# Nanobody mutations against a Eubacteriales DUF2513 protein

The nanobody covered a mostly helical surface of a DUF2513 domain-containing protein from Eubacteriales. The helices presented many charged and polar side chains, and an adjoining loop offered an isoleucine, a glutamate and a proline. All structures here, and every gain, loss or lack of change in binding, were computed rather than measured.

Target sequence: MKLNKDCVRDVLLYLEEHLGYDDRLDASSIKIEPYTYEEILYTISLLSEAGYIKTIPIRNLSAATSYFVVSILMPGHDLLDNIRDNTVWTKTKKTASKFTSVSLNILSSVASNVLSTMLLNPPTV

Starting nanobody: QVQLQESGGGTVQPGGSLKLSCSAAPESGTTIFAMGWFRQAPGQEREFVAGITWSSDAAYYADSVKGRFTISRDNAMNAVYLQMNSVKAEDTAVYYCAAATKGGSVRDEGEYKYWGQGTQVTVSS

Predicted starting complex, target first:
């Protein structure tokens, strides 16, 4: 299963909105269109493995393993802050689309550059 | 908070075309997940027409308008458009623009917290 970068962004936004301090969220309860259940869980598992979020596995006798999401970690907040702006995201995807695929680290760096450029040279209003 | 402004409503002949626009003015730090169009004819419940997500640009349509209406968004702005082609008498309604700031279902009216005041579309000879 290929990592969907749009799903990464929407999952992080969802967690920021729904996950309070000292809280936990059953990942299987997360429903975000257009993503499938499997895409969302795959995204969460990779974000956890990469150190962007903290999860606790849920062991279920009658169902596949799922996760509690406990927190967004500092690298996850940094990634989200680079990509949360809709204009930055649009420009970042346009730049990244020149290649078949890019890693999350590269995507975050492109977004950081786009954001820095916009902050130093704000769009005309 | 998200302020919404619809425009482009009016009278159109059956089989004709009309384009609705909606601009959004979110407060700083507010990210739009999706925007949609709903409509309400006199004496009827408000119904979903079309919706679009911001991360993945995924478009959704009610069965009654699929193939005739096209939803799109401006890449640089928080704006959404509804191109209405091959309009029919049953398309006569007040059309509402709506915005969701939380991930979820694009078709579900309950997911949309912010609403415009509506614009009248009248299909008549």
């Amino acid at each position: 299963m290929k990592l969907n970068k749009d799903c990464v962004r929407d999952v992080l936004l969802y967690l920021e909105e729904h996950l309070g301090y000292d809280d936990r969220l059953d990942a299987s309860s997360i429903k975000i269109e257009p993503y499938t259940y499997e895409e969302i869980l795959y995204t969460i598992s990779l974000l956890s493995e990469a150190g962007y979020i903290k999860t606790i596995p849920i062991r279920n006798l009658s169902a596949a393993t799922s996760y509690f999401v406990v927190s967004i970690l500092m690298p996850g907040h940094d990634l989200l802050d680079n990509i949360r702006d809709n204009t930055v995201w649009t420009k970042t995807k346009k730049t990244a689309s020149k290649f078949t695929s890019v890693s999350l680290n590269i995507l975050s760096s492109v977004a950081s550059n786009v954001l820095s450029t916009m902050l130093l040279n704000p769009p005309t209003v | 908070q998200v302020q919404l402004q619809e425009s482009g409503g009016g009278t159109v002949q059956p089989g004709g075309s009309l384009k609705l626009s909606c601009s959004a003015a979110p407060e700083s730090g507010t990210t739009i997940f999706a925007m949609g169009w709903f409509r309400q004819a006199p004496g009827q419940e408000r119904e979903f027409v079309a919706g679009i997500t911001w991360s993945s640009d995924a478009a959704y349509y009610a069965d009654s308008v699929k193939g005739r209406f096209t939803i799109s968004r401006d890449n640089a702005m928080n704006a959404v458009y509804l191109q209405m082609n091959s309009v029919k008498a049953e398309d006569t309604a007040v059309y509402y623009c709506a915005a969701a700031t939380k991930g979820g279902s694009v078709r579900d009216e309950g997911e949309y917290k912010y609403w415009g005041q509506g614009t009248q579309v009248t299909v008549s000879s």

Each design was made from the parent, meaning the best design up to that point, and compared with it. Mutations always refer to the binder.

## I32->L

I32->L in CDR1 was predicted to impair binding. The isoleucine had only grazed target N86, yet with leucine the binder could not be placed confidently. So light a contact did not explain the loss.

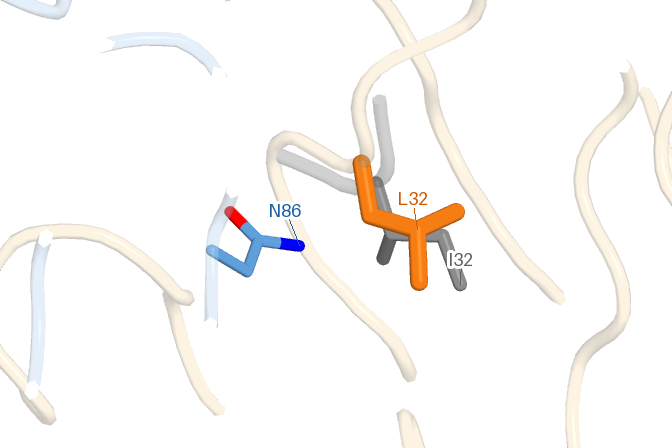
Binder I32->L beside target N86, with the old side chain gray, the new one orange and the target blue. In every panel, a dashed line is a polar contact in that particular model; the text goes by what most predictions agree on, which may be fewer bonds.

## G104->S

With G104->S in CDR3, predicted affinity fell. The glycine had made a backbone-to-backbone hydrogen bond with target E33, and the mutant had no reliable pose. Glycine allows close approaches and unusual backbone angles, which this bond may have required.

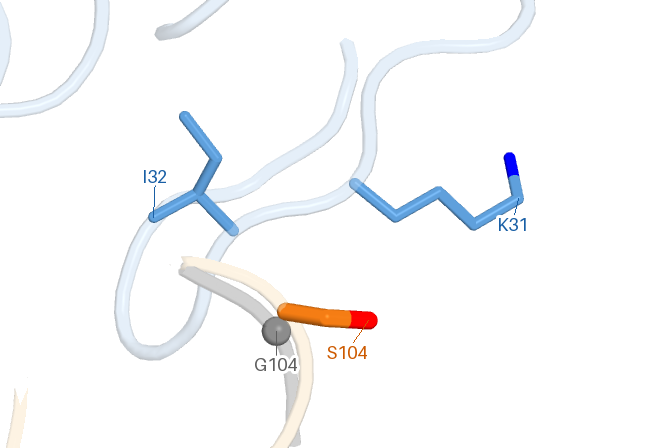
G104->S with target K31 and I32.

## S56->L and G104->W

Combining S56->L with G104->W gave a far poorer predicted binder. In the parent, binder S56 in CDR2 rested against target D6, and binder G104 bonded to the backbone of target E33. No trustworthy complex emerged, and either bulky replacement could have crowded the interface.

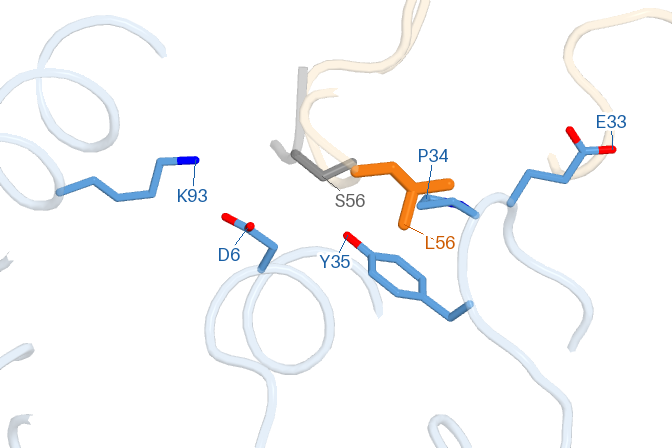
S56->L laid onto the parent's pose, near target D6, P34 and Y35.

## S55->N

S55->N in CDR2 was predicted to be very harmful. The serine had hydrogen-bonded to target R9 and D10, with further backbone hydrogen bonds to target W89 and K93. The mutant's placement was uncertain. Asparagine is also polar, but its larger amide probably did not fit a site that suited a short hydroxyl.

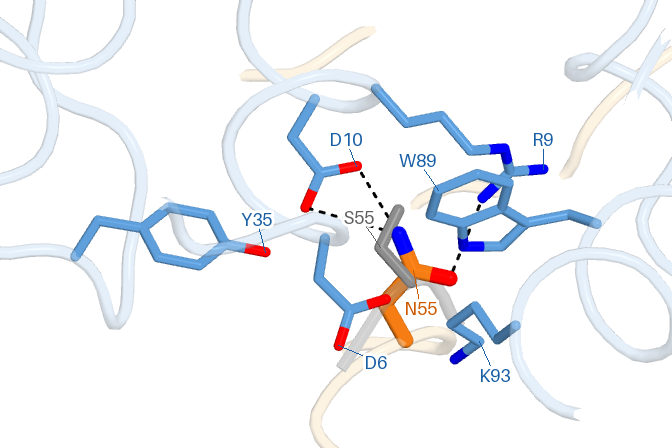
S55->N among target R9, D10, W89 and K93.

## Y60->N

Y60->N in CDR2 was predicted to be harmless, but brought no clear gain and was not kept. Tyrosine had lain against target E33, whereas asparagine hydrogen-bonded to it. Binder S105 lost its hydrogen bond to that glutamate and binder V106 came into contact with it, so the changes may have cancelled out.

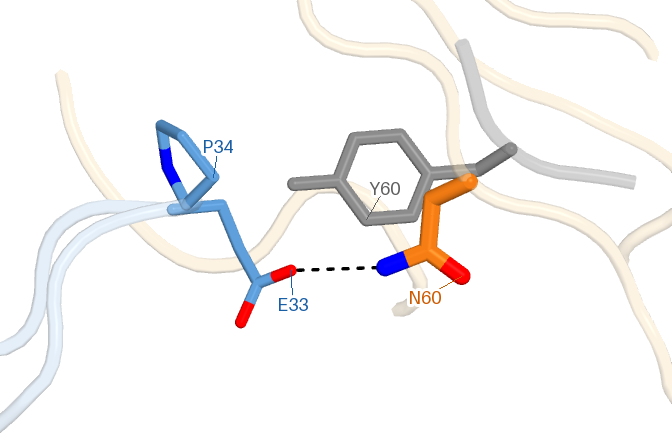
Y60->N with target E33 and P34.

## S56->A

S56->A was predicted to improve binding, and this design became the parent. Alanine kept the contact with target D6 and added one with target P34, while binder framework residue N75 lost contact with target T90. A methyl group plausibly suited the nonpolar proline ring better than a hydroxyl, which is costly to bury without a partner.

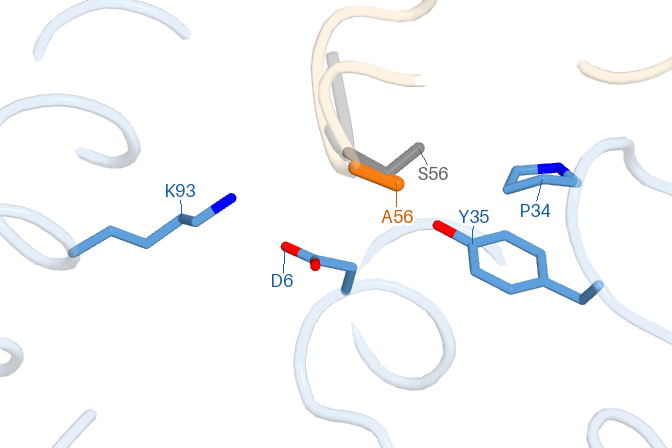
S56->A with target D6, P34, Y35 and K93.

## G104->L

Predicted affinity fell sharply with G104->L. Leucine reached target Y14, but the backbone bond to target E33 disappeared, and binder F33 lost contact with target I32. Together with the serine and tryptophan designs, this suggested that position 104 worked best without a side chain.

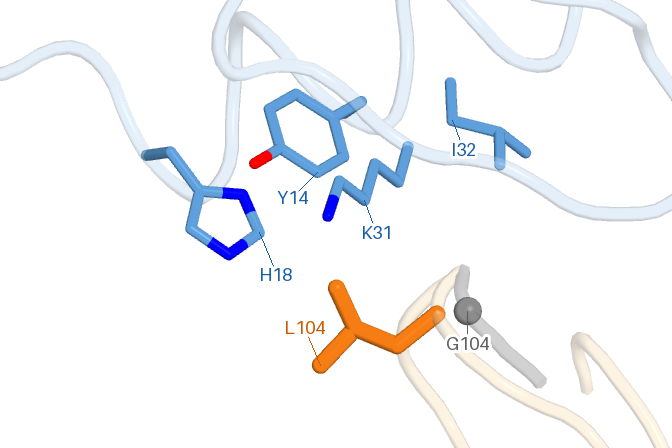
G104->L with target Y14, H18, K31 and I32.

## G103->Y

G103->Y in CDR3 made a poorer predicted binder. Glycine had only brushed the target, whereas tyrosine hydrogen-bonded to target D10 and lay against target D10, L13, Y14 and I32. However, binder F33 shifted from target I32 to L13, binder K102 lost its salt bridge to target E17, and binder G104 lost its backbone bond to target E33. The ring apparently displaced more than it contributed.

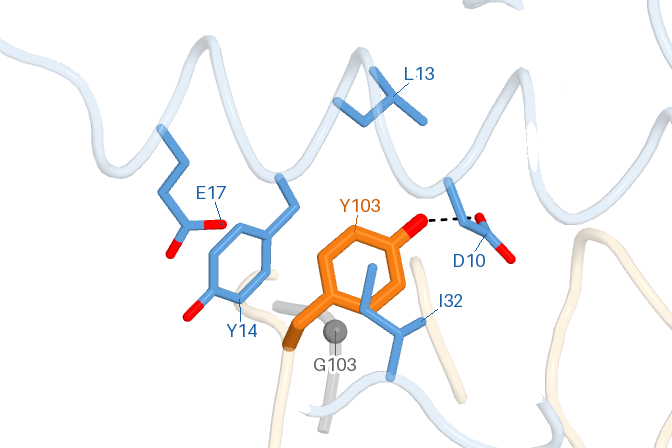
G103->Y among target D10, L13, Y14 and I32.

## T53->L and S105->T

Together, T53->L in CDR2 and S105->T in CDR3 were predicted to impair binding severely. Binder T53 had made only glancing contact with target E33 and P34, while binder S105 hydrogen-bonded to the same glutamate. The mutant had no dependable pose. Extra bulk beside this target loop was a possible cause, but neither mutation was tested alone.

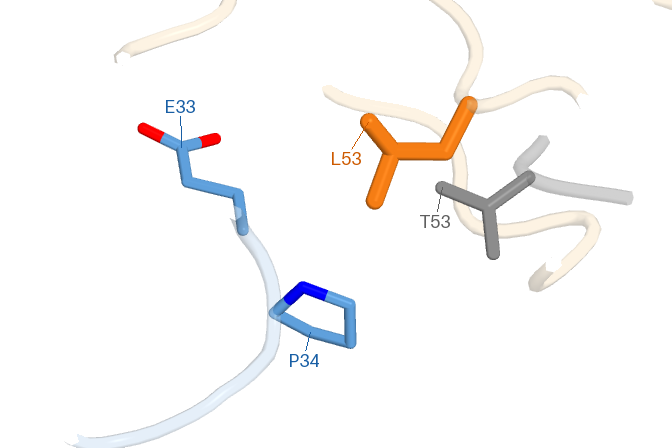
T53->L beside target E33 and P34.

## S55->R and Y60->F

The design carrying S55->R and Y60->F was a much poorer predicted binder, and its position on the target was unresolved. Arginine put a long, positive side chain where serine had bonded to target R9 and D10. Phenylalanine removed the hydroxyl from a ring that had touched target E33 and P34. The earlier S55->N result made position 55 the likelier cause, without proving it.

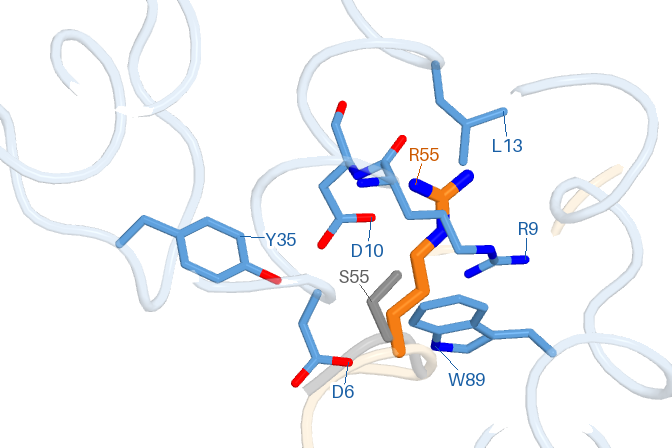
S55->R laid onto the parent's pose, near target R9, D10 and W89.

## A56->S and S105->R

A56->S with S105->R was predicted to be harmful. Restoring serine gave up the contact with target P34. Arginine replaced the hydrogen bond to target E33 with a salt bridge, but also approached the like charge of target K31. The reversion alone might have accounted for the loss, leaving the arginine's effect unclear.

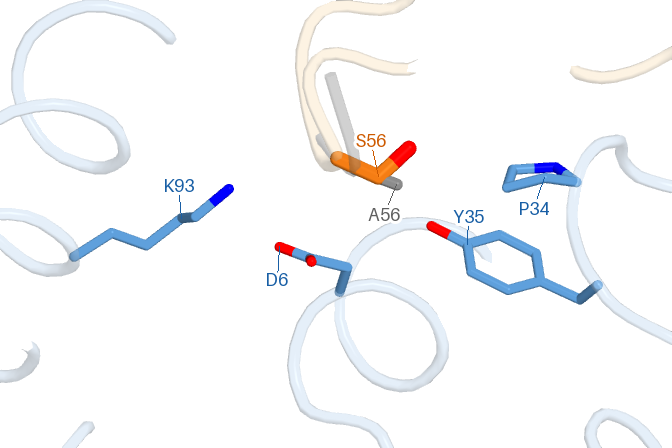
A56->S with target D6, P34, Y35 and K93.

## W54->H and A56->N

Predicted affinity fell steeply when W54->H and A56->N were paired in CDR2. Tryptophan had rested on target N86, and alanine on target D6 and P34. Both replacements were more polar, and asparagine was also larger than alanine. With no convincing model of the complex, the loss could not be traced to either.

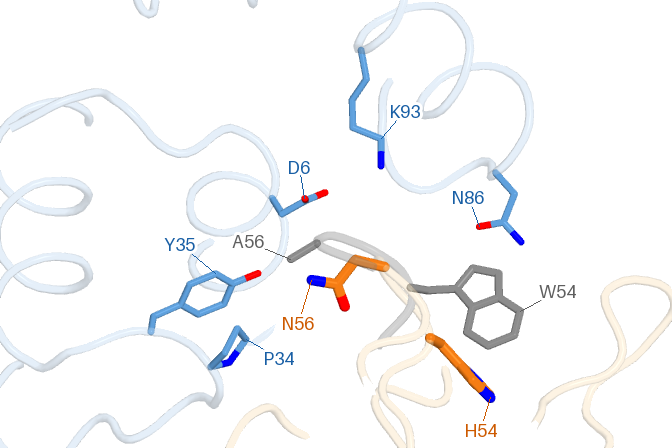
W54->H and A56->N with target D6, P34 and N86.

## A59->T and K102->V

A59->T in CDR2 and K102->V in CDR3 produced a better predicted binder, and both were carried forward. Position 59 had no consistent target contact before or after. Valine still touched target E17 without the lysine's salt bridge, and binder T31 gained a hydrogen bond to the backbone of target R84. The salt bridge thus seemed dispensable, although neither mutation could be credited alone.

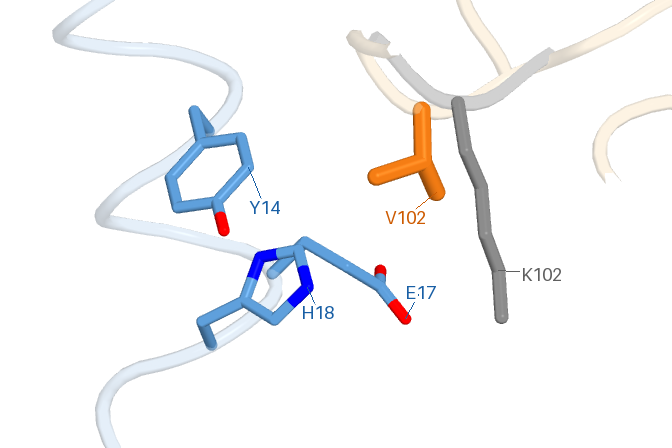
K102->V with target Y14, E17 and H18.

## A56->I

A56->I was predicted to be strongly harmful. Isoleucine kept the contacts with target D6 and P34 and added target Y35, while binder V102 reached target Y14. However, neighbouring binder S55 lost its hydrogen bond to target D10. The branched side chain may have pushed that serine out of position.

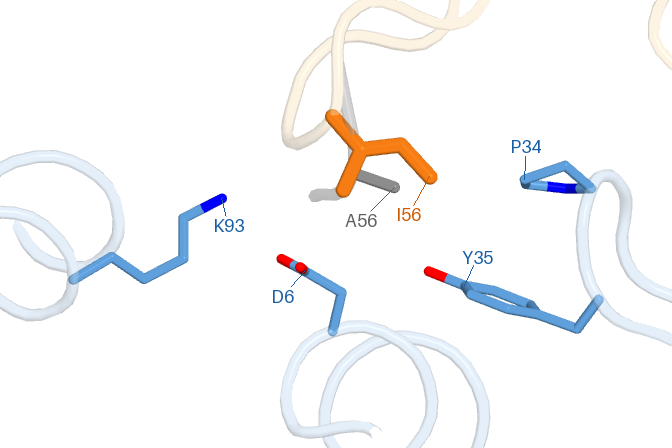
A56->I with target D6, P34 and Y35.

## F33->K

F33->K in CDR1 was predicted to impair binding greatly. The phenyl ring had sat against target D10 and I32, and the lysine design could not be positioned reliably. Although lysine might have paired with the aspartate, the result suggested that nonpolar packing mattered more here.

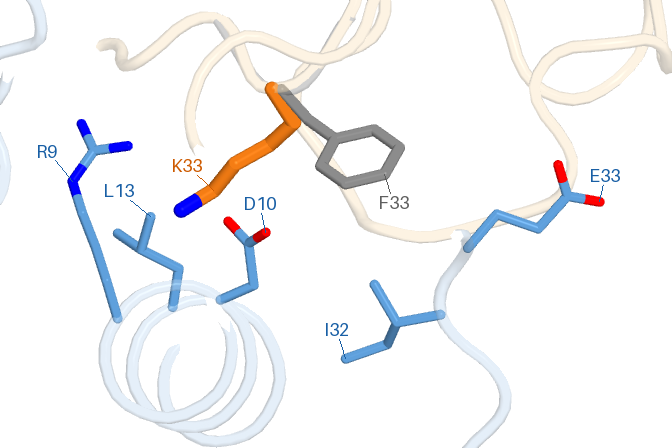
F33->K laid onto the parent's pose, near target R9, D10 and I32.

## W54->F

With W54->F, predicted affinity rose, and the mutation was kept. Phenylalanine lay against target N86 just as tryptophan had, so the contacts did not explain the gain. The smaller ring may simply have fitted more easily.

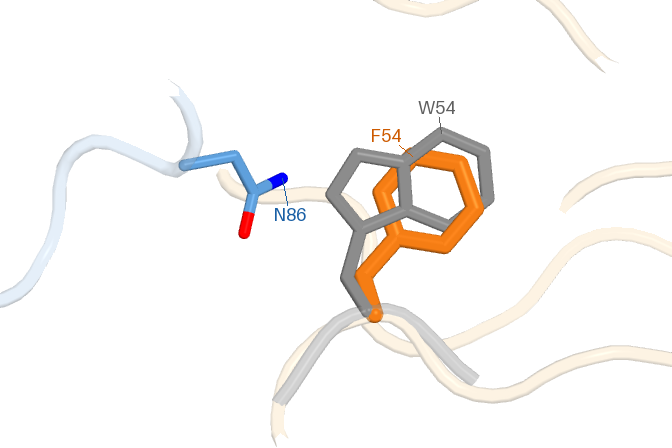
W54->F beside target N86.

## W54->F, S56->A, A59->T and K102->V together

The best design carried these four mutations. It was a far better predicted binder than the starting nanobody, and its interface was modelled with confidence.

Final nanobody: QVQLQESGGGTVQPGGSLKLSCSAAPESGTTIFAMGWFRQAPGQEREFVAGITFSADATYYADSVKGRFTISRDNAMNAVYLQMNSVKAEDTAVYYCAAATVGGSVRDEGEYKYWGQGTQVTVSS

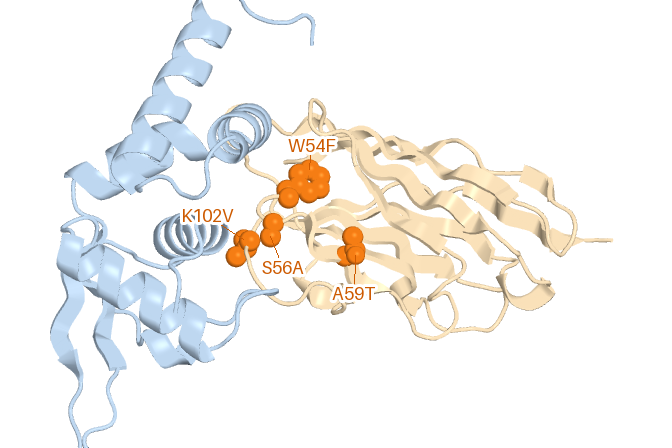
The final complex, with the target pale blue, the binder pale orange and the side chains that differ from the start as orange spheres.

Against this target, the predictions favored small residues at the closest approaches. These were binder S55 for hydrogen bonds to target R9 and D10, binder A56 against target D6 and P34, and binder G104 for backbone pairing with target E33. They also favored phenylalanine at binder position 33, against target D10 and I32, and at position 54, against target N86. Binder position 60 accepted tyrosine or asparagine, and position 102 needed no positive charge, at least alongside binder T59.

The predictions disfavored larger side chains at binder positions 55, 56, 103 and 104, as well as lysine at 33 and leucine at 32. Added contacts did not pay off in designs that lost the hydrogen bond from binder S55 to target D10, or from binder G104 to target E33.